# A nanobody against Pseudomonas ribosome modulation factor

Ribosome modulation factor is a small bacterial protein that helps put ribosomes into hibernation. The target here is the Pseudomonas protein, and the site combines helical surface with neighboring loops. The binder is a 112-residue nanobody with three binding loops, CDR1, CDR2 and CDR3. All structures and shifts in binding described here are computed, not measured.

Target sequence: MAVDLPIPAPSGFDCWNRSLQGAFKKGVLAFLDGKPVSDCPYRDKRKDDGRLSWSRSYITAWHSGYQHCQRQQEAASE

Starting binder: EVQLVESGGGLVQAGGSLRLSCVASGIGLILLASAWYRQPPGNERDWVATIDLFETNYADSVKGRFTVSRDNAKNTLYLQMNSLEPEDTATYYCWDFFIQIWGQGTLVTVSS

Folding the sequences together gives this model.
Amino acid sequence: MAVDLPIPAPSGFDCWNRSLQGAFKKGVLAFLDGKPVSDCPYRDKRKDDGRLSWSRSYITAWHSGYQHCQRQQEAASE
Amino acid sequence: EVQLVESGGGLVQAGGSLRLSCVASGIGLILLASAWYRQPPGNERDWVATIDLFETNYADSVKGRFTVSRDNAKNTLYLQMNSLEPEDTATYYCWDFFIQIWGQGTLVTVSS
């Protein structure tokens, strides 16, 4: 089962890794709480490796959730 | 069902260019943390390039020749390959970190 979101989920969300769904949700909640993007709790510990890592995936998921919620609010105001 | 579908492969002469595409069916945000890999004939799958919200990164063997990009409106990942060499001959795969699936691959053959 997918993580519950307080806003409509993006297409395909149910197929994501469950932990990344959680990170996405934290980004959504941060936006709704008025927190800045600097509030992201995740850090990339593999700075010298150019490959996609789990730590960078969590950061990406969080920011994606933040931006998704922002876009949803902008669409609703139209 | 969720699928990643690569296209744009083919036969090209050394020095030529190709643009590969990877489309995620039914998923609007799935290509936010993705990568290109390639598998030369008879060899293991090698990392080529990575793209996320913040940056792109490339294997040393393709830096300056390959460019990864994304079109969010089309939910499509691209790999622009310039100055192709016979050593670039491989089946090219896209990978998505969020749903953790591979595409089926698209074959690129570079003739000398």
């Amino acid at each position: 089962m997918a993580v519950d979101l307080p806003i409509p989920a993006p297409s395909g969300f149910d197929c994501w890794n469950r932990s990344l769904q959680g990170a996405f949700k934290k980004g959504v909640l941060a936006f709704l709480d008025g927190k800045p993007v600097s509030d992201c709790p995740y850090r990339d510990k593999r700075k010298d490796d150019g490959r996609l890592s789990w730590s960078r995936s969590y950061i990406t998921a969080w920011h994606s959730g933040y931006q998704h919620c922002q876009r949803q609010q902008e669409a609703a105001s139209e | 069902e969720v699928q990643l579908v690569e296209s744009g492969g083919g036969l090209v002469q050394a020095g030529g260019s190709l643009r590969l595409s990877c489309v995620a069916s039914g998923i609007g945000l799935i290509l936010l943390a993705s990568a290109w890999y390639r598998q030369p004939p008879g060899n293991e799958r090698d990392w080529v390039a990575t793209i996320d919200l913040f940056e792109t990164n490339y294997a040393d063997s393709v830096k300056g020749r390959f460019t990864v990009s994304r079109d969010n409106a089309k939910n499509t990942l691209y790999l622009q390959m310039n100055s192709l060499e016979p050593e670039d001959t491989a089946t090219y795969y896209c990978w998505d970190f969020f749903i953790q699936i591979w595409g089926q691959g698209t074959l690129v053959t570079v003739s000398s």

Residues are numbered sequentially along each chain, not by an antibody scheme. At the start, the binder's CDR2 lies against target G50 and L52 and the helix bearing R56, I59, T60 and H63. CDR3 reaches from that region across to target C15, W16, N17 and L20, while CDR1 meets target G12.

## The edges near target C15 and H63

The first mutant combines G26V in CDR1 with I99V in CDR3. Binder G26 has no steady contact with the target, while I99 rests on target C15 and W16. Together, these changes in the binder are predicted to strengthen binding. V26 grazes target G12 and C15, and V99 keeps C15 but gives up W16. Binder L29 now meets target G12, and binder T50 hydrogen-bonds to the backbone of target G50. The loops may settle more snugly, though neither change can be credited alone. Both are carried forward in the best design so far.

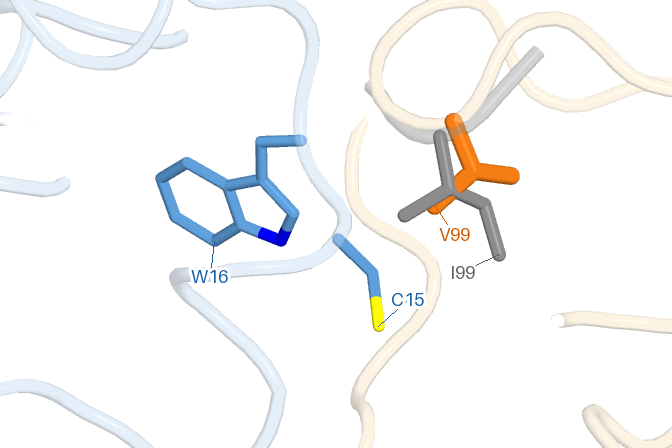
The I99V change beside target C15 and W16, with the old side chain in gray, the new one in orange and target residues in blue. Throughout, dashed lines are the polar contacts of just the one model drawn; the text follows the consensus of the predictions, so the two can differ.

F54Q and E55W alter neighbors in CDR2. Binder F54 covers target R56, I59, T60 and H63, and E55 forms a salt bridge with R56. When binding is computed, the pair hurts it. Q54 only brushes H63, W55 lies against R56 without a charge to pair with it, and binder T50 loses its hydrogen bond. Losing either the ring or the salt bridge could be responsible.

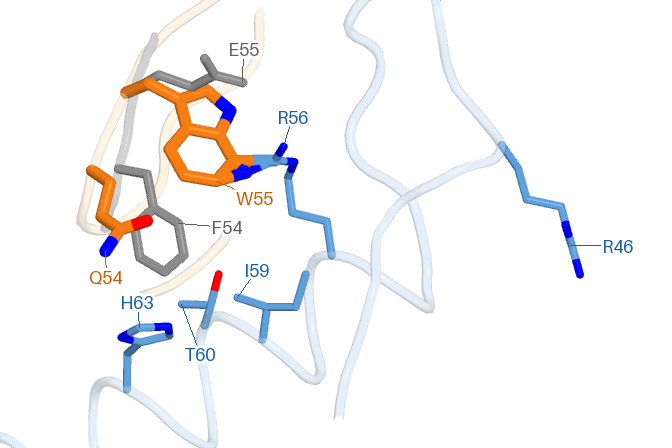
The F54Q and E55W changes with target R46, R56, I59, T60 and H63.

In CDR1, G28S and S34T replace residues that lightly touch target S11 and L52, respectively. They render the binder less potent in the prediction. S28 still skims S11, but T34 has no steady contact, and binder A33 comes away from target L52. Even these small additions of bulk may shift the loop.

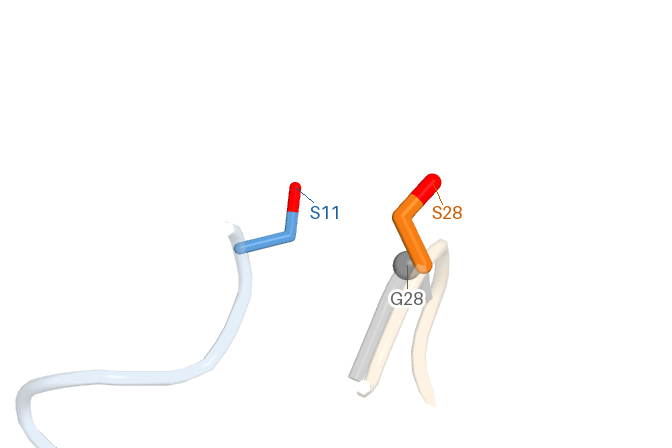
The G28S change next to target S11.

## CDR2 and the helix bearing target R56

F54L alone exchanges the ring lying across target R56, I59, T60 and H63 for a branched side chain. This change in the binder is expected to weaken binding. L54 retains only H63, and binder A33 and T50 lose contacts with the target loop from G50 to L52. Leucine is hydrophobic, but probably lacks the breadth to span this stretch of helix.

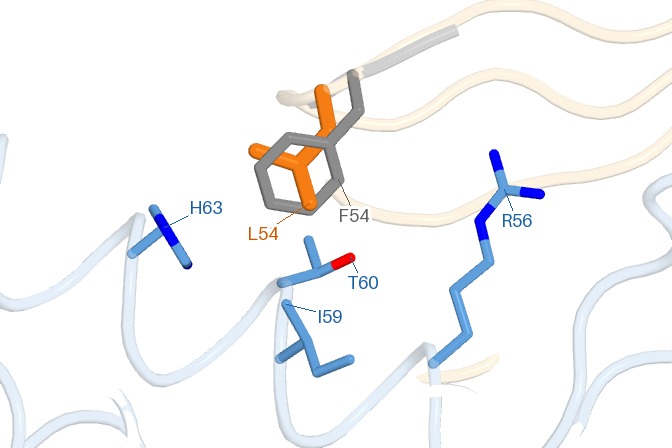
The F54L change with target R56, I59, T60 and H63.

F54M puts a flexible chain in place of the ring on the same patch. Evaluated in the model, it hurts binding. M54 makes only glancing contact with target R56, I59 and H63, and the same A33 and T50 contacts disappear. Taken with leucine, this suggests that a flat aromatic face matters beyond simple hydrophobicity.

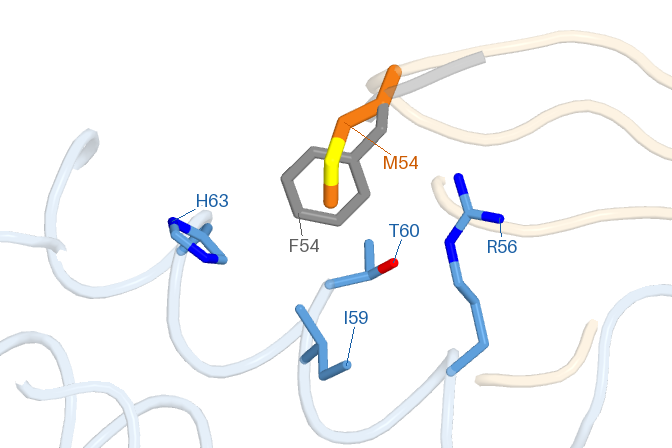
The F54M change with target R56, I59, T60 and H63.

D52R reverses the charge of a binder residue that touches target L52 and forms a salt bridge with target R56. It makes for a less potent binder in the calculation. R52 still reaches both residues, but now holds a positive charge close to R56, and binder F54 slips off target I59. Replacing attraction with repulsion is the likely cost.

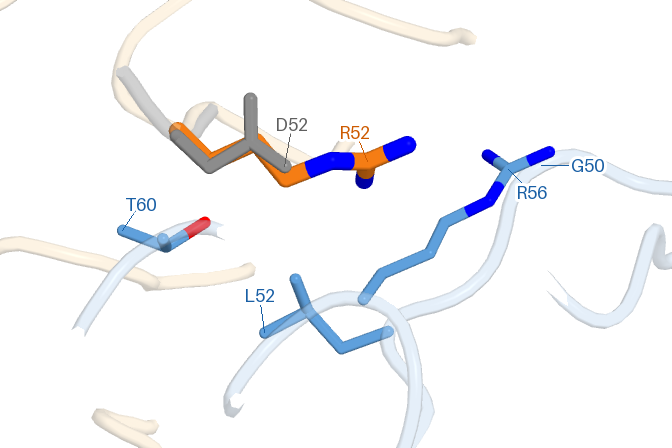
The D52R change among target G50, L52, R56 and T60.

## Around the target loop from G50 to S53

A33Y enlarges a CDR1 residue whose only contact is target L52. In the binder, this change strengthens predicted binding. Y33 keeps L52, extends to target R56 and S57, and hydrogen-bonds to the backbone of target S53. Binder A35 and W95 also close in on L52, although T50, D52 and E55 each give up some packing. Tyrosine appears to fill space that alanine leaves open while adding a polar anchor. This mutant becomes the best design so far.

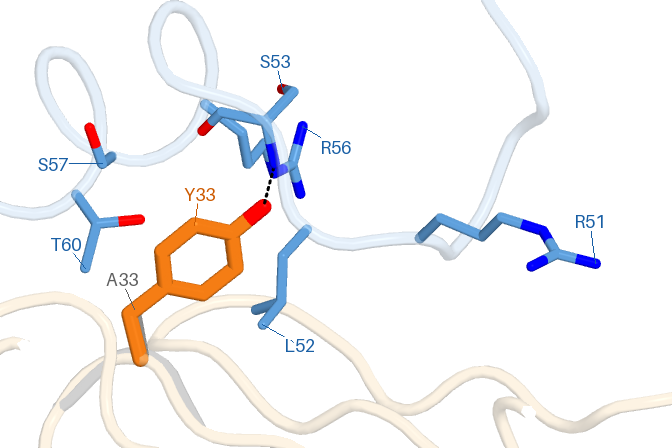
The A33Y change with target L52, S53, R56 and S57.

A35V and N57S come next, where binder A35 sits against target L52 and N57 against target G50. Binding is modelled for the pair, which hurts it badly. V35 still meets L52, but S57 hardly reaches G50, and binder T50 loses L52. Contacts gained by binder L29 and F54 do not make up the loss. Valine may crowd its neighbors, or serine may be too short, and this mutant cannot separate the two.

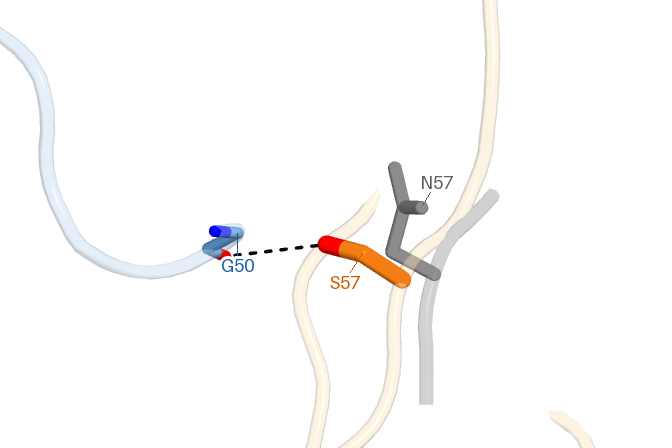
The N57S change beside target G50.

V26G and Y33R remove the valine that grazes target G12 and C15 and the tyrosine that engages target L52, S53, R56 and S57. They are predicted to render the binder far less potent. G26 has no stable contact, and R33 lies against R56 and S57, bringing like charges together. Binder A35, W47 and T50 all lose contacts with target G50 or L52. Losses so close to position 33 cast suspicion on the arginine.

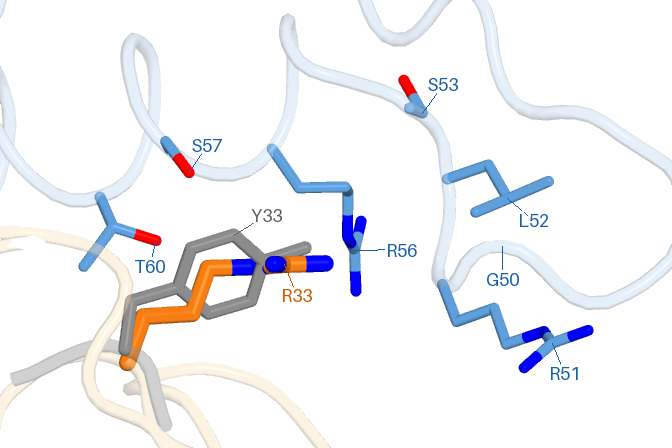
The Y33R change with target G50, L52, S53, R56 and S57.

F54S and N57I replace the binder's ring on target I59 and H63 and its asparagine on target G50. These changes greatly weaken computed binding. S54 hydrogen-bonds to target R56, and I57 touches target G50 and L52, but binder T50 loses its hydrogen bond, and A35 and L53 lose packing. A new polar contact seems a poor exchange for the ring, though isoleucine may share the blame.

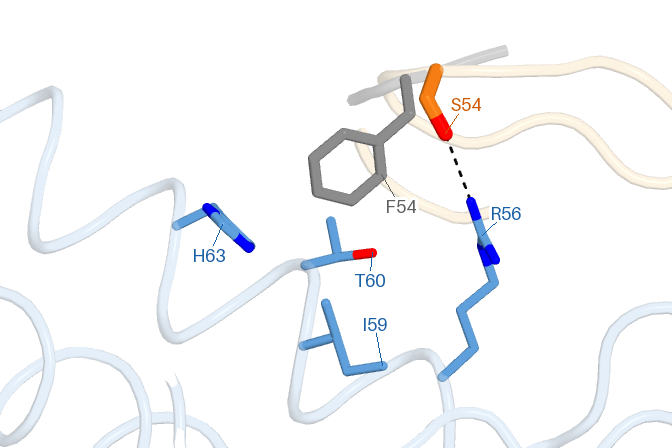
The F54S change with target R56, I59, T60 and H63.

## The patch at target W16 and L20, and the nearby helix

E55R and F98R introduce two arginines. Binder E55 pairs with target R56, while F98 nestles among target W16, L20, T60 and A61 and makes a backbone hydrogen bond with N17. On evaluation, the pair severely hurts predicted binding. The model cannot place this mutant reliably, so its contacts are unknown. A charge forced into the largely nonpolar surroundings of F98 is a plausible cause.

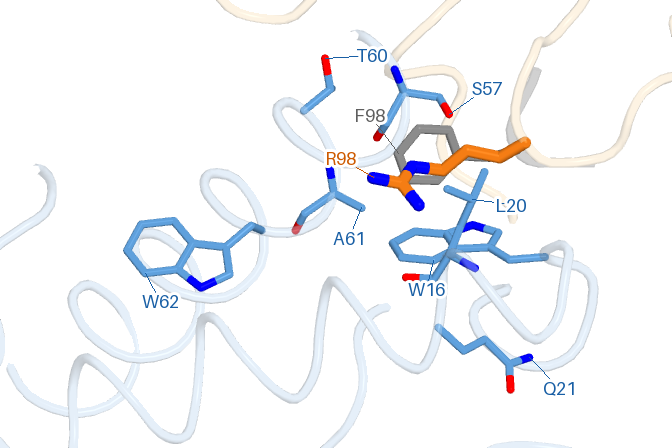
The F98R change, with the mutant laid onto the earlier design's pose, near target W16, L20, T60 and A61.

I27V and F54Y are conservative changes, at binder residues that skim target S11 and rest on target I59 and H63, respectively. They leave the binder about equally potent in the model. V27 still skims S11, while Y54 stays on H63, loses I59 and hydrogen-bonds to target H63 and Q67. This fits a preference for an aromatic ring, with no evident net gain from the hydroxyl. Neither change is kept.

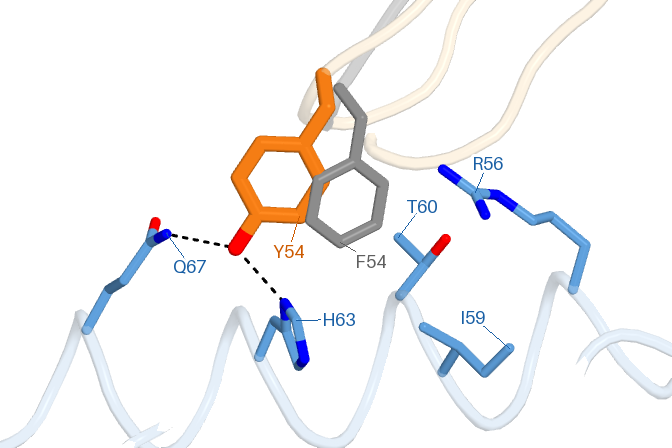
The F54Y change with target I59, H63 and Q67.

E55R returns with F98M, again replacing the salt bridge to target R56 and the ring among target W16, L20, T60 and A61. This combination leaves predicted binding about as it is, and is not adopted. M98 preserves the ring's contacts and the backbone hydrogen bond, and adds target S57. R55 sits near target R56 but finds a salt bridge with target D48, which may offset the repulsion. Since both E55R mutants differ only at position 98, the earlier large loss points to F98R.

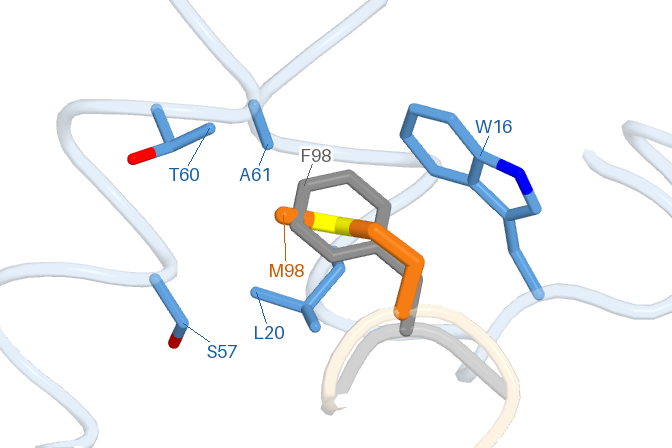
The F98M change among target W16, L20, S57, T60 and A61.

## CDR1 and CDR3 around target W54 and S57

Q100G removes a binder side chain that leans on target W54. Binding is computed for this change, which neither helps nor hurts appreciably. G100 has no lasting contact, so the glutamine's packing probably contributes little. The best design so far retains Q100.

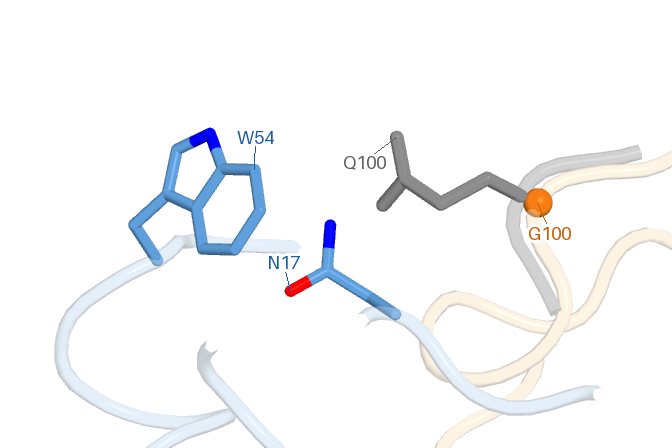
The Q100G change beside target N17 and W54.

Y33R now appears alone, replacing the tyrosine that lies on target L52, R56 and S57 and bonds to the S53 backbone. It renders the binder far less potent in the prediction, even with V26 in place. R33 touches R56 and hydrogen-bonds to target S57 and the backbone of target R51, yet binder A35, W47 and T50 again lose contacts with G50 or L52. Arginine seems to unseat this target loop, at a cost its own hydrogen bonds cannot repay.

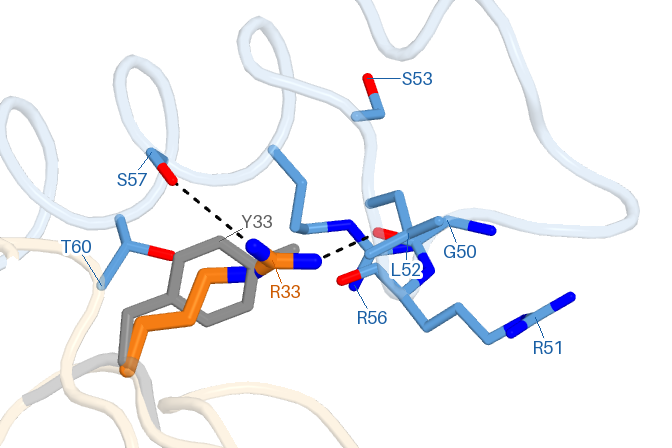
The Y33R change with target G50, R51, L52, R56 and S57.

F97Y and F98L alter adjacent CDR3 rings. Binder F97 contacts target L52, S53, W54 and S57, and F98 occupies the patch formed by target W16, L20, T60 and A61. The two changes are expected to weaken binding sharply. Y97 merely brushes L20, L52 and S57. L98 keeps W16, L20 and the backbone bond and gains S57, but loses T60 and A61. Binder A35 and W95 also leave target L52. The added hydroxyl may fit poorly, leucine may underfill the patch, or both.

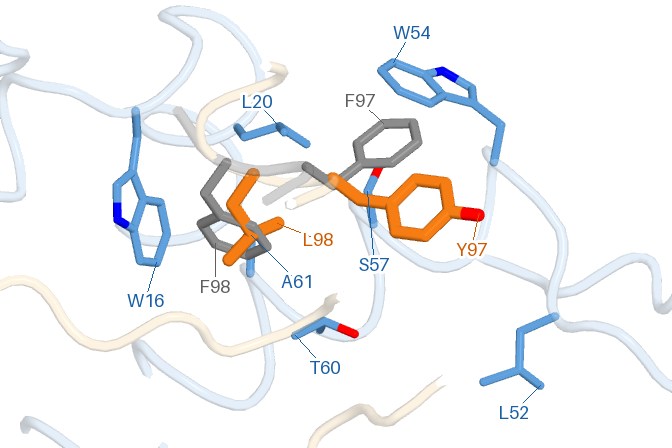
The F97Y and F98L changes with target W16, L20, L52, W54, S57, T60 and A61.

L53Q and F97M replace the binder's leucine on target H63 and its ring on target L52, S53, W54 and S57. Binding is modelled for the pair, which helps it. Q53 hydrogen-bonds to target Q67, M97 keeps S53 and W54, and binder E55 regains packing against target R56. Glutamine may suit this polar part of the helix, and methionine may fit more easily despite touching less, but their effects are not separated. Both enter the best design so far.

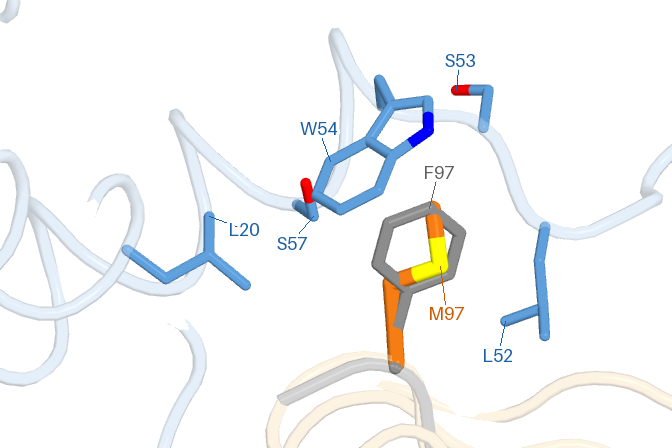
The F97M change with target L20, L52, S53, W54 and S57.

Y33E puts an acid in place of the tyrosine that engages target L52, S53, R56 and S57. It is predicted to make the binder less potent. E33 touches R56 and hydrogen-bonds to target S57 and T60, but forms no salt bridge and loses L52 and S53. Binder Q53 loses its bond to target Q67, and F54 leaves target I59 and H63. A complementary charge apparently cannot replace the ring's shape and reach.

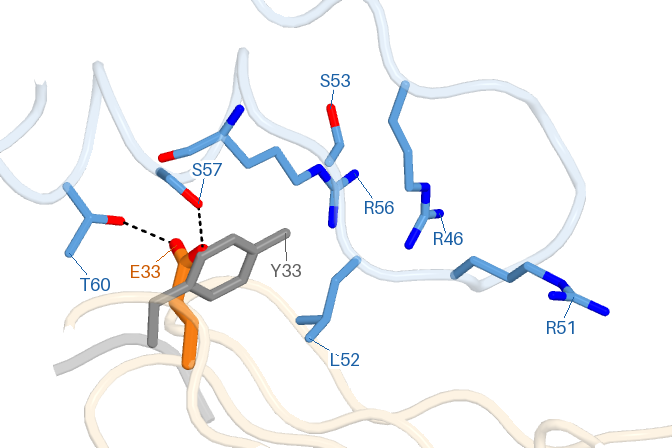
The Y33E change with target L52, S53, R56, S57 and T60.

## The interface as a whole

The best design overall carries G26V, A33Y, L53Q, F97M and I99V. It is predicted to bind far better than the starting nanobody, and its interface is modelled with confidence.

Final binder: EVQLVESGGGLVQAGGSLRLSCVASVIGLILLYSAWYRQPPGNERDWVATIDQFETNYADSVKGRFTVSRDNAKNTLYLQMNSLEPEDTATYYCWDMFVQIWGQGTLVTVSS

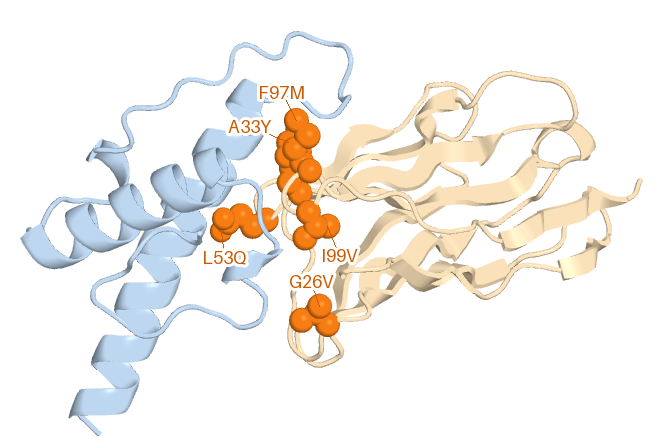
The final complex, with the target in pale blue, the binder in pale orange and side chains that differ from the start as orange spheres.

The predictions favor a binder that encloses target L52 and lays broad side chains along the adjoining helix. Tyrosine is the best residue tried at binder position 33, where it combines packing with a backbone hydrogen bond. Position 54 favors an aromatic ring against target H63. Position 98 suits phenylalanine, or apparently methionine, a nonpolar side chain able to reach from target W16 and L20 to T60 and A61. Aspartate at binder position 52 complements target R56, whereas E55 and Q100 seem more replaceable. Binder Q53 with M97, and V26 with V99, are supported as pairs.

The predictions disfavor arginine at binder positions 33, 52 and 98, glutamate at 33, and nonaromatic residues at 54. They also count against G28S with S34T, A35V with N57S, and F97Y with F98L. Many of the mutants predicted to bind more weakly lose contacts with the target loop from G50 to L52, and new hydrogen bonds do not appear to compensate when that packing is lost.